# Editing a minibinder against a DUF5655 domain-containing protein

The target was a DUF5655 domain-containing protein from Eubacteriales.

Target sequence: MLDNMLDALKKTPELLTIYEKLKTTLQERYPATVIACQASQIAFVHDELPYLVVTLPHRKKAGQEPYLILSVFLSKRLDNSRFVQITEPYANVWLHHLFLHCVQDLDTDILQWIDLAYRENELTSIPKITHV

Starting binder sequence: MTKEEMYKIIDAVDLDEEAKEYLKDFIKKLINGEVKTTEENKKKLMRKAGLLFDDGAGRAYAMTLISLAEDDEELLEIIKDIVKELEERLERQ

Predicted starting complex, target first:
């Protein structure tokens, strides 16, 4: 049984390389980030709110190249073809899911969306995840 | 992990009681084929499962995994992963 998400990444070196580049980039830009490594995900947290989550696909389909799933937390829906799925679990909480297959996929657009997510947490530093 | 094992772990969480009952009922229905993995059902489940965590990373964990489920078998496996995370948190307390 895997101990945590980082242990799972170590079994796929090409994905670990992508993750390490992502981690290094975000730590340099956002030194206040707290990284929470959990059993099946790694959460990047600012002001006690996640702004980015990294996961692995739960199922691997035959012939499919390995990839990381990034989930960007934004207060509004952004429509862009890079997002393979967008969901709104709570009002004004939008998860934007995208895939990274290689380091080059981590480009200016993705970094701009992550920056927006990071900065939005400064505006909502007293968070309530409210539901009905 | 069995349904009964999951129920014991969920019952031990000292958080929203309505969310605990919702998740247990959902697990039963999913196993029995009485509920399907639709976007509407996932949205409700994400909201309820998130209430079983008291921090942002835990809430994100529940929301992210559930949102990615494509069918009933995958959703059940994801719920088992969420319950396992709850178990690990309980053991650390």
């Amino acid at each position: 049984m895997l101990d945590n998400m980082l242990d799972a990444l170590k079994k796929t070196p090409e994905l670990l390389t992508i993750y390490e580049k992502l981690k290094t980039t975000l730590q340099e830009r956002y030194p206040a980030t707290v990284i929470a490594c959990q059993a099946s995900q790694i959460a990047f947290v600012h002001d006690e709110l996640p702004y980015l989550v990294v996961t692995l696909p739960h199922r691997k389909k035959a012939g499919q190249e390995p990839y990381l799933i990034l989930s960007v937390f934004l207060s509004k829906r952004l429509d862009n073809s890079r997002f393979v799925q967008i969901t709104e679990p709570y009002a004004n909480v939008w998860l934007h899911h995208l895939f990274l297959h290689c380091v080059q996929d981590l480009d200016t657009d993705i970094l701009q969306w992550i920056d927006l997510a990071y900065r939005e947490n400064e505006l909502t530093s007293i968070p309530k995840i409210t539901h009905v | 992990m069995t349904k009964e094992e999951m129920y014991k772990i969920i019952d031990a969480v000292d958080l929203d009681e309505e969310a605990k009952e919702y998740l247990k009922d959902f697990i039963k229905k999913l196993i029995n084929g009485e509920v399907k993995t639709t976007e509407e059902n996932k949205k409700k489940l994400m909201r309820k499962a998130g209430l079983l965590f008291d921090d942002g990373a835990g809430r994100a964990y529940a929301m992210t995994l559930i949102s990615l489920a494509e069918d009933d078998e995958e959703l059940l496996e994801i719920i088992k992963d969420i319950v396992k995370e709850l178990e690990e948190r309980l053991e650390r307390q």

However plausible they seem, all structures and binding effects here were computed, not measured.

## 1. Arg47 to Gln, Thr64 to Ile and Glu70 to Met

Changing the binder's Arg47 to Gln, Thr64 to Ile and Glu70 to Met was expected to weaken the complex greatly. Arg47 in helix 3 had rested on target Pro89 and Tyr90, Thr64 in helix 4 on target Val53, and loop residue Glu70 had formed a salt bridge with target Lys61. Methionine cannot keep that charge pairing, but the mutant had no reliable pose and no edit was isolated.

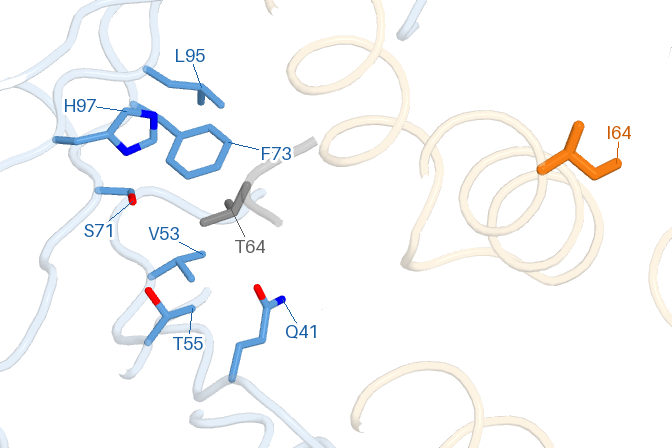
Thr64 to Ile, laid onto the earlier pose near target Val53 and Thr55, with the old side chain gray, the new one orange and target residues blue. These views use one predicted model apiece and draw its polar contacts as dashes; the discussion ignores those that don't recur across predictions.

## 2. Thr64 to Phe

Owing to the edit Thr64 to Phe, the modelled complex weakened sharply. The ring reached beyond target Val53 to Thr55, Ile69, Ser71 and His97. Meanwhile, binder Ala57 lost its backbone hydrogen bond to target Gln41, and binder Leu68 left target His97. Extra bulk against these target strands probably disturbed the seating of helix 4, despite the wider contact.

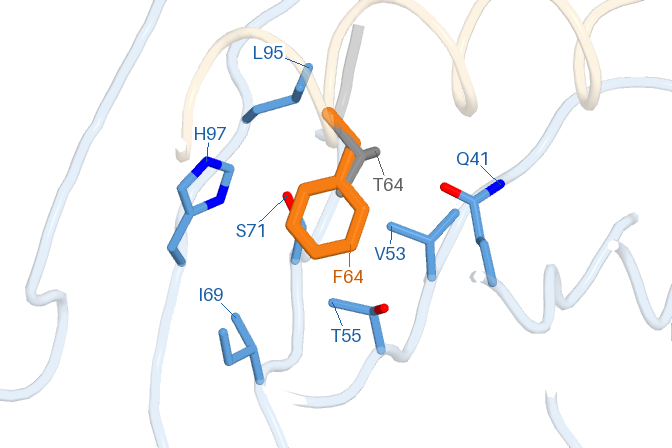
Thr64 to Phe, with target Val53, Thr55, Ile69, Ser71 and His97.

## 3. Glu73 to Asp

After the edit Glu73 to Asp, predicted affinity was about the same. Both acids at this helix 5 position only grazed target Arg59, so shortening the side chain apparently had little to disrupt.

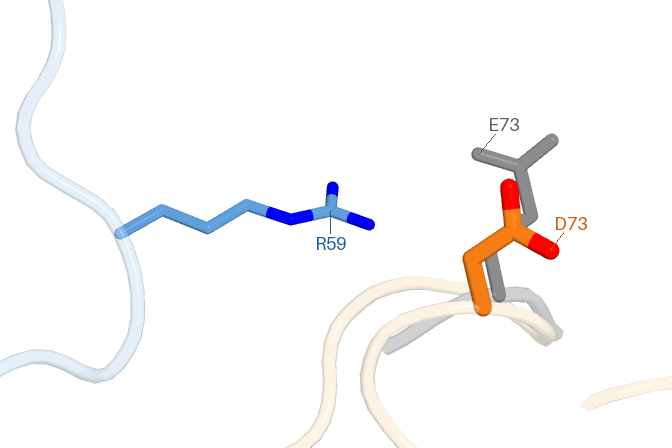
Glu73 to Asp, beside target Arg59.

## 4. Met63 to Tyr, Ser67 to Glu and Glu74 to Asp

Changing Met63 to Tyr, Ser67 to Glu and Glu74 to Asp made the binder's predicted binding far worse. In helix 4, Tyr63 kept methionine's contact with target Tyr90 but not Pro89. Ser67 had hydrogen-bonded to target His97 and, through backbone, Gln85; the longer Glu67 instead bonded to target Thr87 and lay against Leu95.

In helix 5, Asp74 scarcely reached target His58 and Arg59, where glutamate had rested. The binder's links from Ala57 to target Gln41 and Glu70 to target Lys61 also disappeared. Any of the edits could have contributed.

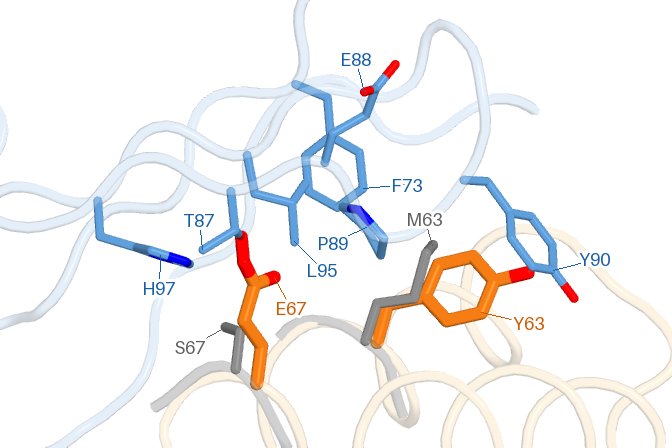
Ser67 to Glu and Met63 to Tyr, with target Thr87, Pro89, Tyr90, Leu95 and His97.

## 5. Ile78 to Leu

With Ile78 changed to Leu, the binder roughly matched the running best in predicted binding. Either hydrophobic isomer in helix 5 lay against target His58. Hydrogen bonds from binder Ala57 to target Gln41 and binder Asp81 to target His58 vanished at no evident cost, so a lost bond alone was a poor guide.

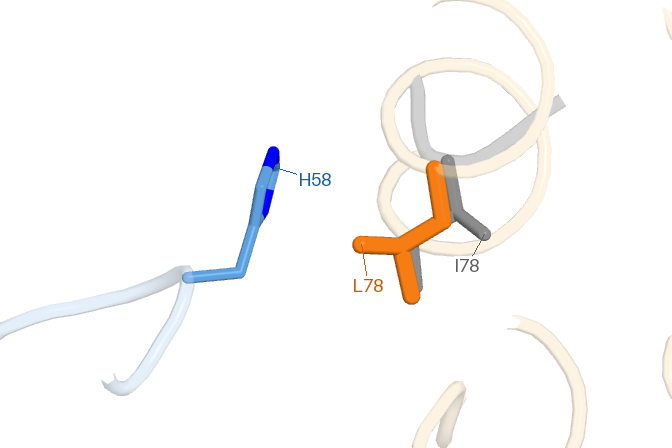
Ile78 to Leu, beside target His58.

## 6. Gly50 to Tyr

The edit Gly50 to Tyr was expected to leave the complex essentially unchanged. Glycine in helix 3 had hardly met target Tyr90, whereas the new ring settled against it, and binder Glu85 gained a hydrogen bond to target Gln38. There seemed to be room for a ring, but the added contacts did not explain why nothing improved.

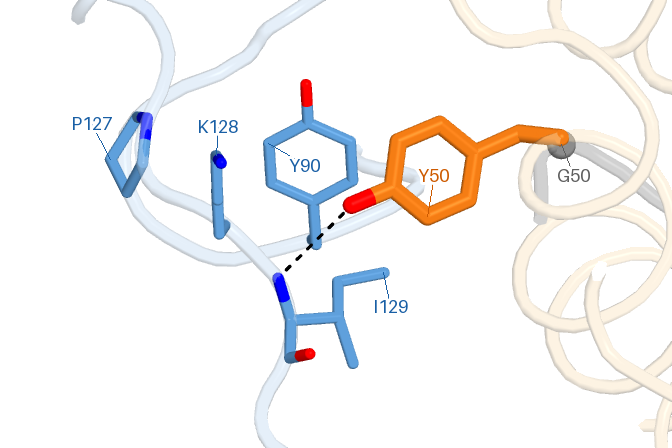
Gly50 to Tyr, with target Tyr90, Pro127, Lys128 and Ile129.

## 7. Lys48 to Thr, Leu51 to Tyr and Tyr61 to Leu

Owing to the edits Lys48 to Thr, Leu51 to Tyr and Tyr61 to Leu, the predicted complex weakened severely and had no dependable pose. Binder Lys48 and Leu51 in helix 3 had made no lasting target contact. Tyr61 in helix 4 had covered target Gln38, Ser40 and Gln41 and hydrogen-bonded to Ser40. Leucine suits such a polar patch poorly, making it a likely suspect, although the other edits might have upset the binder's fold.

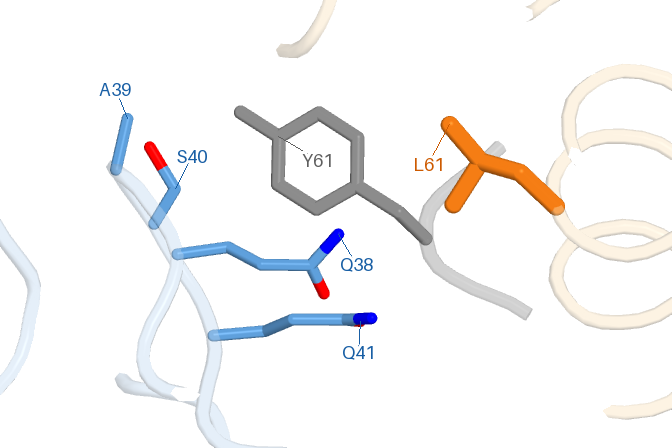
Tyr61 to Leu, laid onto the earlier pose near target Gln38, Ser40 and Gln41.

## 8. Lys43 to Tyr, Ala60 to Tyr and Ile78 to Thr

After the edits Lys43 to Tyr, Ala60 to Tyr and Ile78 to Thr, predicted affinity was much lower, and no convincing pose emerged. Lys43 in helix 3 had bonded to the backbone of target Glu88 and touched Pro89. Ala60 in helix 4 had nestled against target Pro50 and Phe73, and Ile78 against target His58. A tyrosine may not fit where a methyl group sat, but the other edits could also have been responsible.

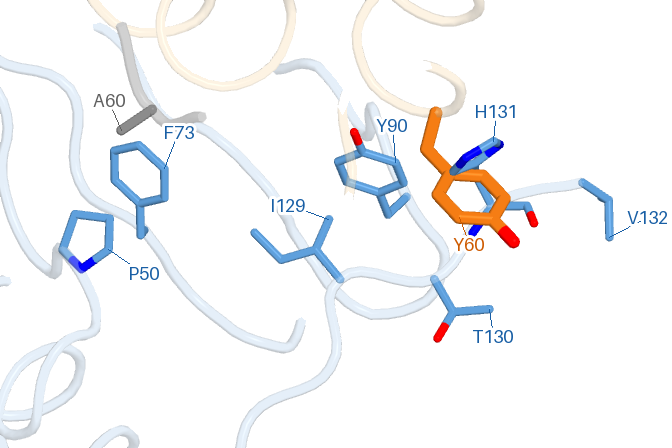
Ala60 to Tyr, laid onto the earlier pose near target Pro50 and Phe73.

## 9. Leu51 to Phe, Ala60 to Gly and Arg89 to Asn

Changing Leu51 to Phe, Ala60 to Gly and Arg89 to Asn left the binder predicted to bind far worse, without a trustworthy pose. Binder Leu51 had lacked a stable target contact, and Arg89 in helix 5 had only brushed target Gln38. Glycine removed the methyl facing target Pro50 and Phe73, and it tends to destabilize helices. Together with mutant 8, this hinted that alanine was a close fit, though neither mutant tested that alone.

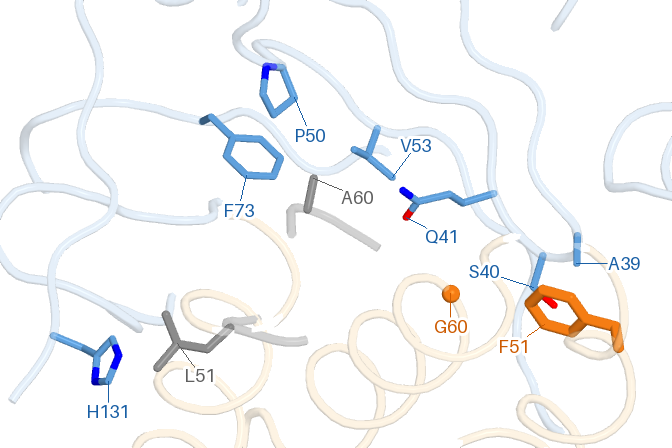
Leu51 to Phe and Ala60 to Gly, laid onto the earlier pose near target Gln41, Pro50 and Phe73.

## 10. Glu70 to Leu, Glu74 to Gln and Glu88 to Asp

With Glu70 changed to Leu, Glu74 to Gln and Glu88 to Asp, the binder fell far below the running best in predicted binding. Its placement was uncertain. Binder Glu88 in helix 5 had merely skimmed target Ala39, but Glu70 and Glu74 had faced the target loop bearing His58, Arg59 and Lys61. Removing their negative charges plausibly cost attraction to this basic patch.

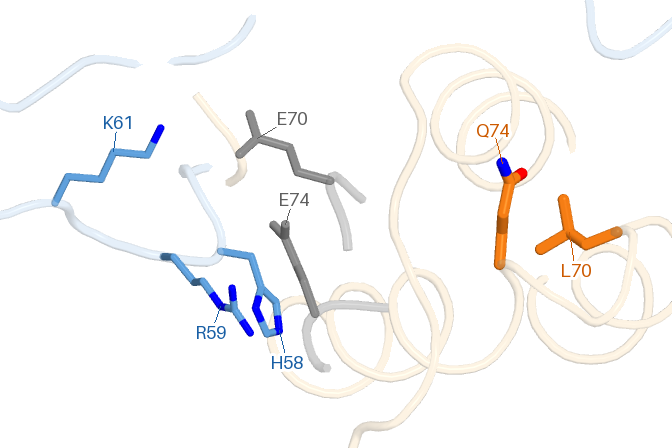
Glu74 to Gln and Glu70 to Leu, laid onto the earlier pose near target His58, Arg59 and Lys61.

## 11. Glu74 to Lys

The edit Glu74 to Lys was expected to weaken the complex. Lysine hardly touched target His58 and Arg59, and binder Glu70 lost its salt bridge to target Lys61. A backbone hydrogen bond to target Tyr90 also shifted from binder Arg47 to Met46. Charge repulsion was a likely cause. The earlier Asp74 and Gln74 mutants, though complicated by other edits, were consistent with a need for both reach and negative charge.

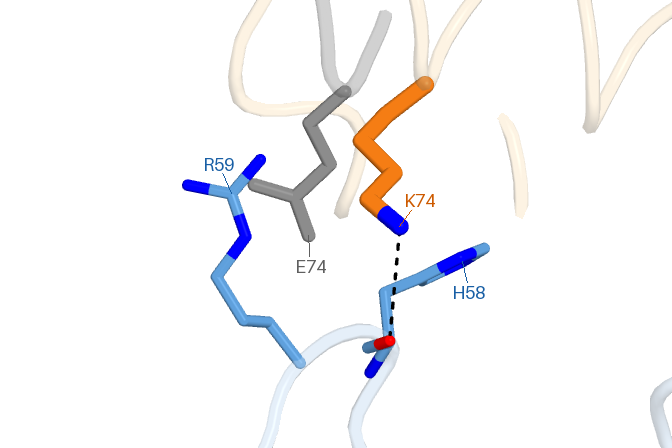
Glu74 to Lys, beside target His58 and Arg59.

## 12. Lys43 to Glu

Owing to the edit Lys43 to Glu, the computed complex weakened. The new side chain only grazed target Glu88, losing both the hydrogen bond to its backbone and the contact with target Pro89. Lysine can donate a hydrogen bond to a backbone carbonyl; a carboxylate cannot, and it may also have been repelled by the target's acid.

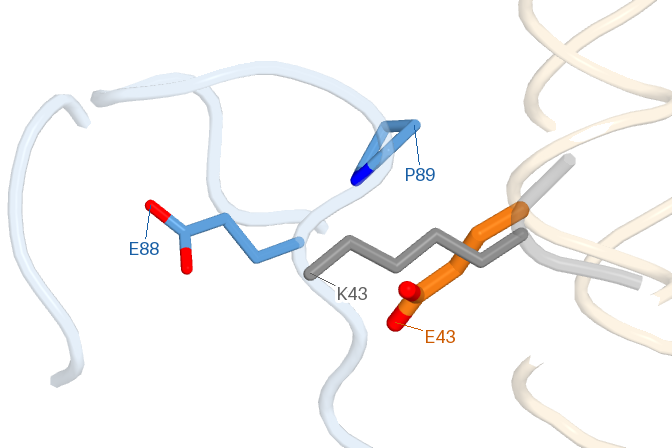
Lys43 to Glu, beside target Glu88 and Pro89.

## 13. Lys43 to Gln, Arg59 to Gly and Leu68 to Asp

After the edits Lys43 to Gln, Arg59 to Gly and Leu68 to Asp, predicted affinity was far lower, with no credible pose. Gln43 removed the positive charge near target Glu88. In helix 4, binder Arg59 had leaned on target Ile129, and Leu68 on target Ile69 and His97. Glycine could have loosened the helix, and aspartate put a charge at a hydrophobic contact, but their effects could not be separated.

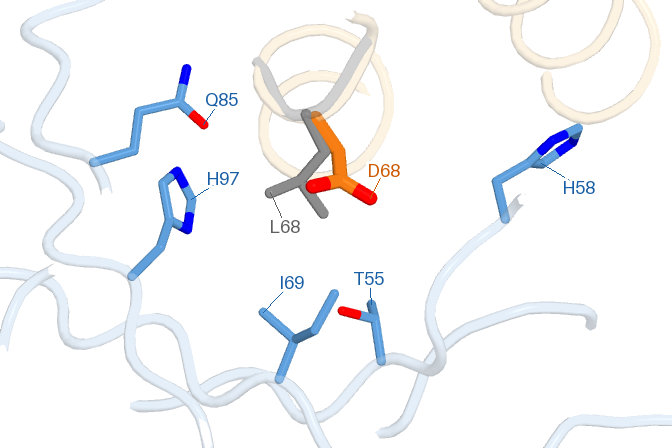
Leu68 to Asp, laid onto the earlier pose near target Ile69 and His97.

## 14. Ala57 to Glu

Changing Ala57 to Glu made the binder's predicted binding better. This helix 4 position kept its backbone hydrogen bond to target Gln41, while the longer side chain reached target Ala36. Binder Glu85 also bonded to target Gln38, although that bond had appeared in mutant 6 without benefit. The extra reach may have helped, and the mutant became the running best.

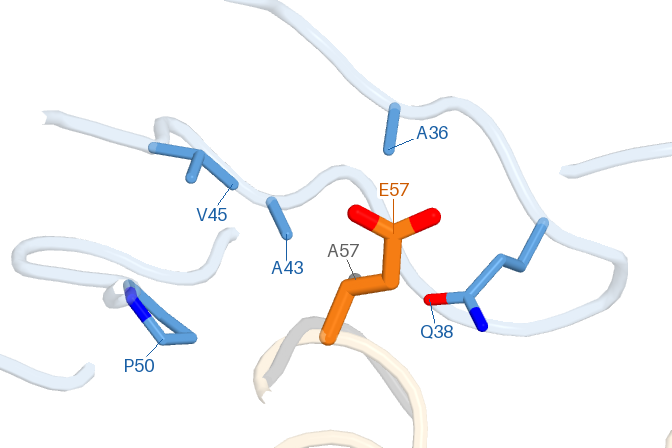
Ala57 to Glu, with target Ala36, Gln38, Ala43, Val45 and Pro50.

## 15. Leu15 to Arg, Glu77 to Asp and Lys84 to Glu

With Leu15 changed to Arg, Glu77 to Asp and Lys84 to Glu, the binder outperformed the running best in predicted binding. In helix 5, Asp77 kept glutamate's contact with target His58 and added a hydrogen bond, perhaps because the shorter acid aligned better. Loop residue Arg15 and helix 5 residue Glu84 just brushed target Val132 and Leu2, respectively, where their predecessors had made no consistent contact.

Binder Glu57 no longer rested on target Ala36, so that contact seemed dispensable. No single edit could take the credit, and all three were carried forward.

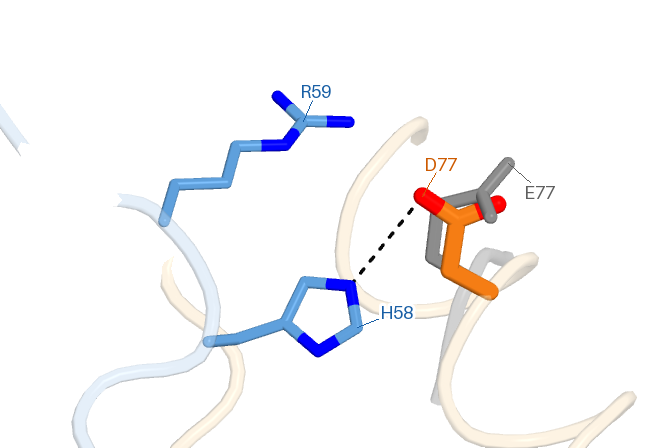
Glu77 to Asp, beside target His58 and Arg59.

## 16. Met63 to Tyr

The edit Met63 to Tyr was expected to strengthen the complex. Methionine had touched target Pro89, Tyr90 and Leu95; tyrosine lay against Pro89 and Val93, perhaps because a flat ring suited these nonpolar side chains. Binder Ser67 regained contact with target Thr87, while binder Lys43 left target Pro89.

The edit was kept. Its presence in mutant 4 suggested that the loss there arose from the accompanying edits or the different background.

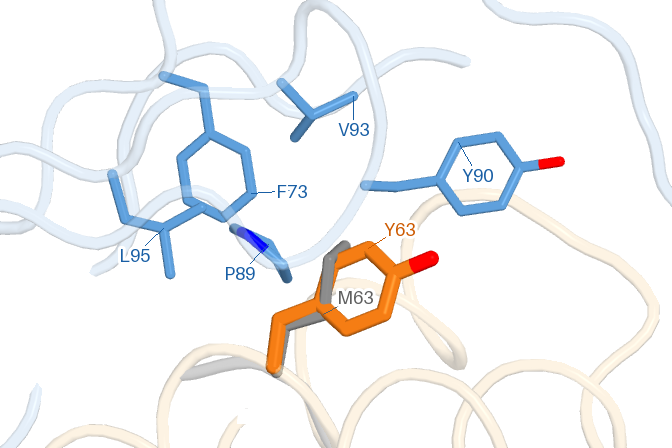
Met63 to Tyr, with target Pro89, Tyr90, Val93 and Leu95.

## The overall best design

Mutant 16 was the overall best, carrying Leu15 to Arg, Ala57 to Glu, Met63 to Tyr, Glu77 to Asp and Lys84 to Glu. It was predicted to bind far better than the starting design, and its interface was modelled with confidence.

Final binder sequence: MTKEEMYKIIDAVDRDEEAKEYLKDFIKKLINGEVKTTEENKKKLMRKAGLLFDDGEGRAYAYTLISLAEDDEELLDIIKDIVEELEERLERQ

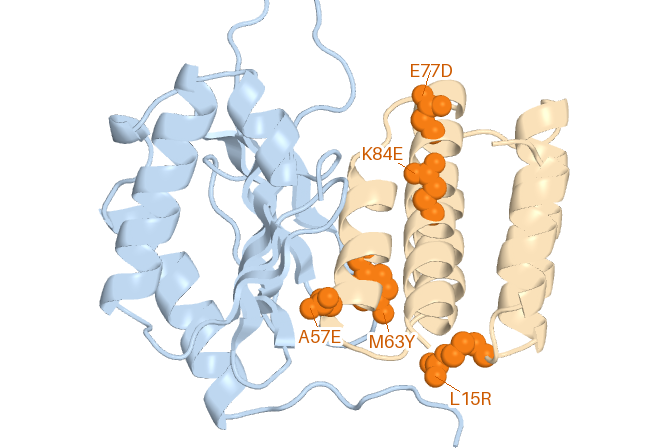
The whole final complex, with the target pale blue, the binder pale orange and side chains that differ from the start as orange spheres.

## What this target wanted

The predictions favored a closely fitted binder helix 4. Small Ala60 sat against target Pro50 and Phe73, Thr64 against Val53, and Ser67 bonded to His97. Hydrophobic Leu68 covered target Ile69. Aromatic side chains served at binder position 61, over target Gln38 to Gln41, and position 63, against target Pro89 and Val93. Glutamate was preferred to alanine at binder position 57.

They also favored complementary charges on the flanks. Binder Glu70, Asp71, Glu73, Glu74 and Asp77 faced target His58, Arg59 and Lys61. Binder Lys43 bonded to the backbone of target Glu88, while Met46 and Arg47 lay on target Pro89.

The clearest changes to avoid were a bulky ring at binder position 64 and charge reversal at 43 or 74. Combined edits also argued, less firmly, against resizing Ala60 or Ser67, replacing Tyr61, neutralizing Glu70 or putting a charge at position 68.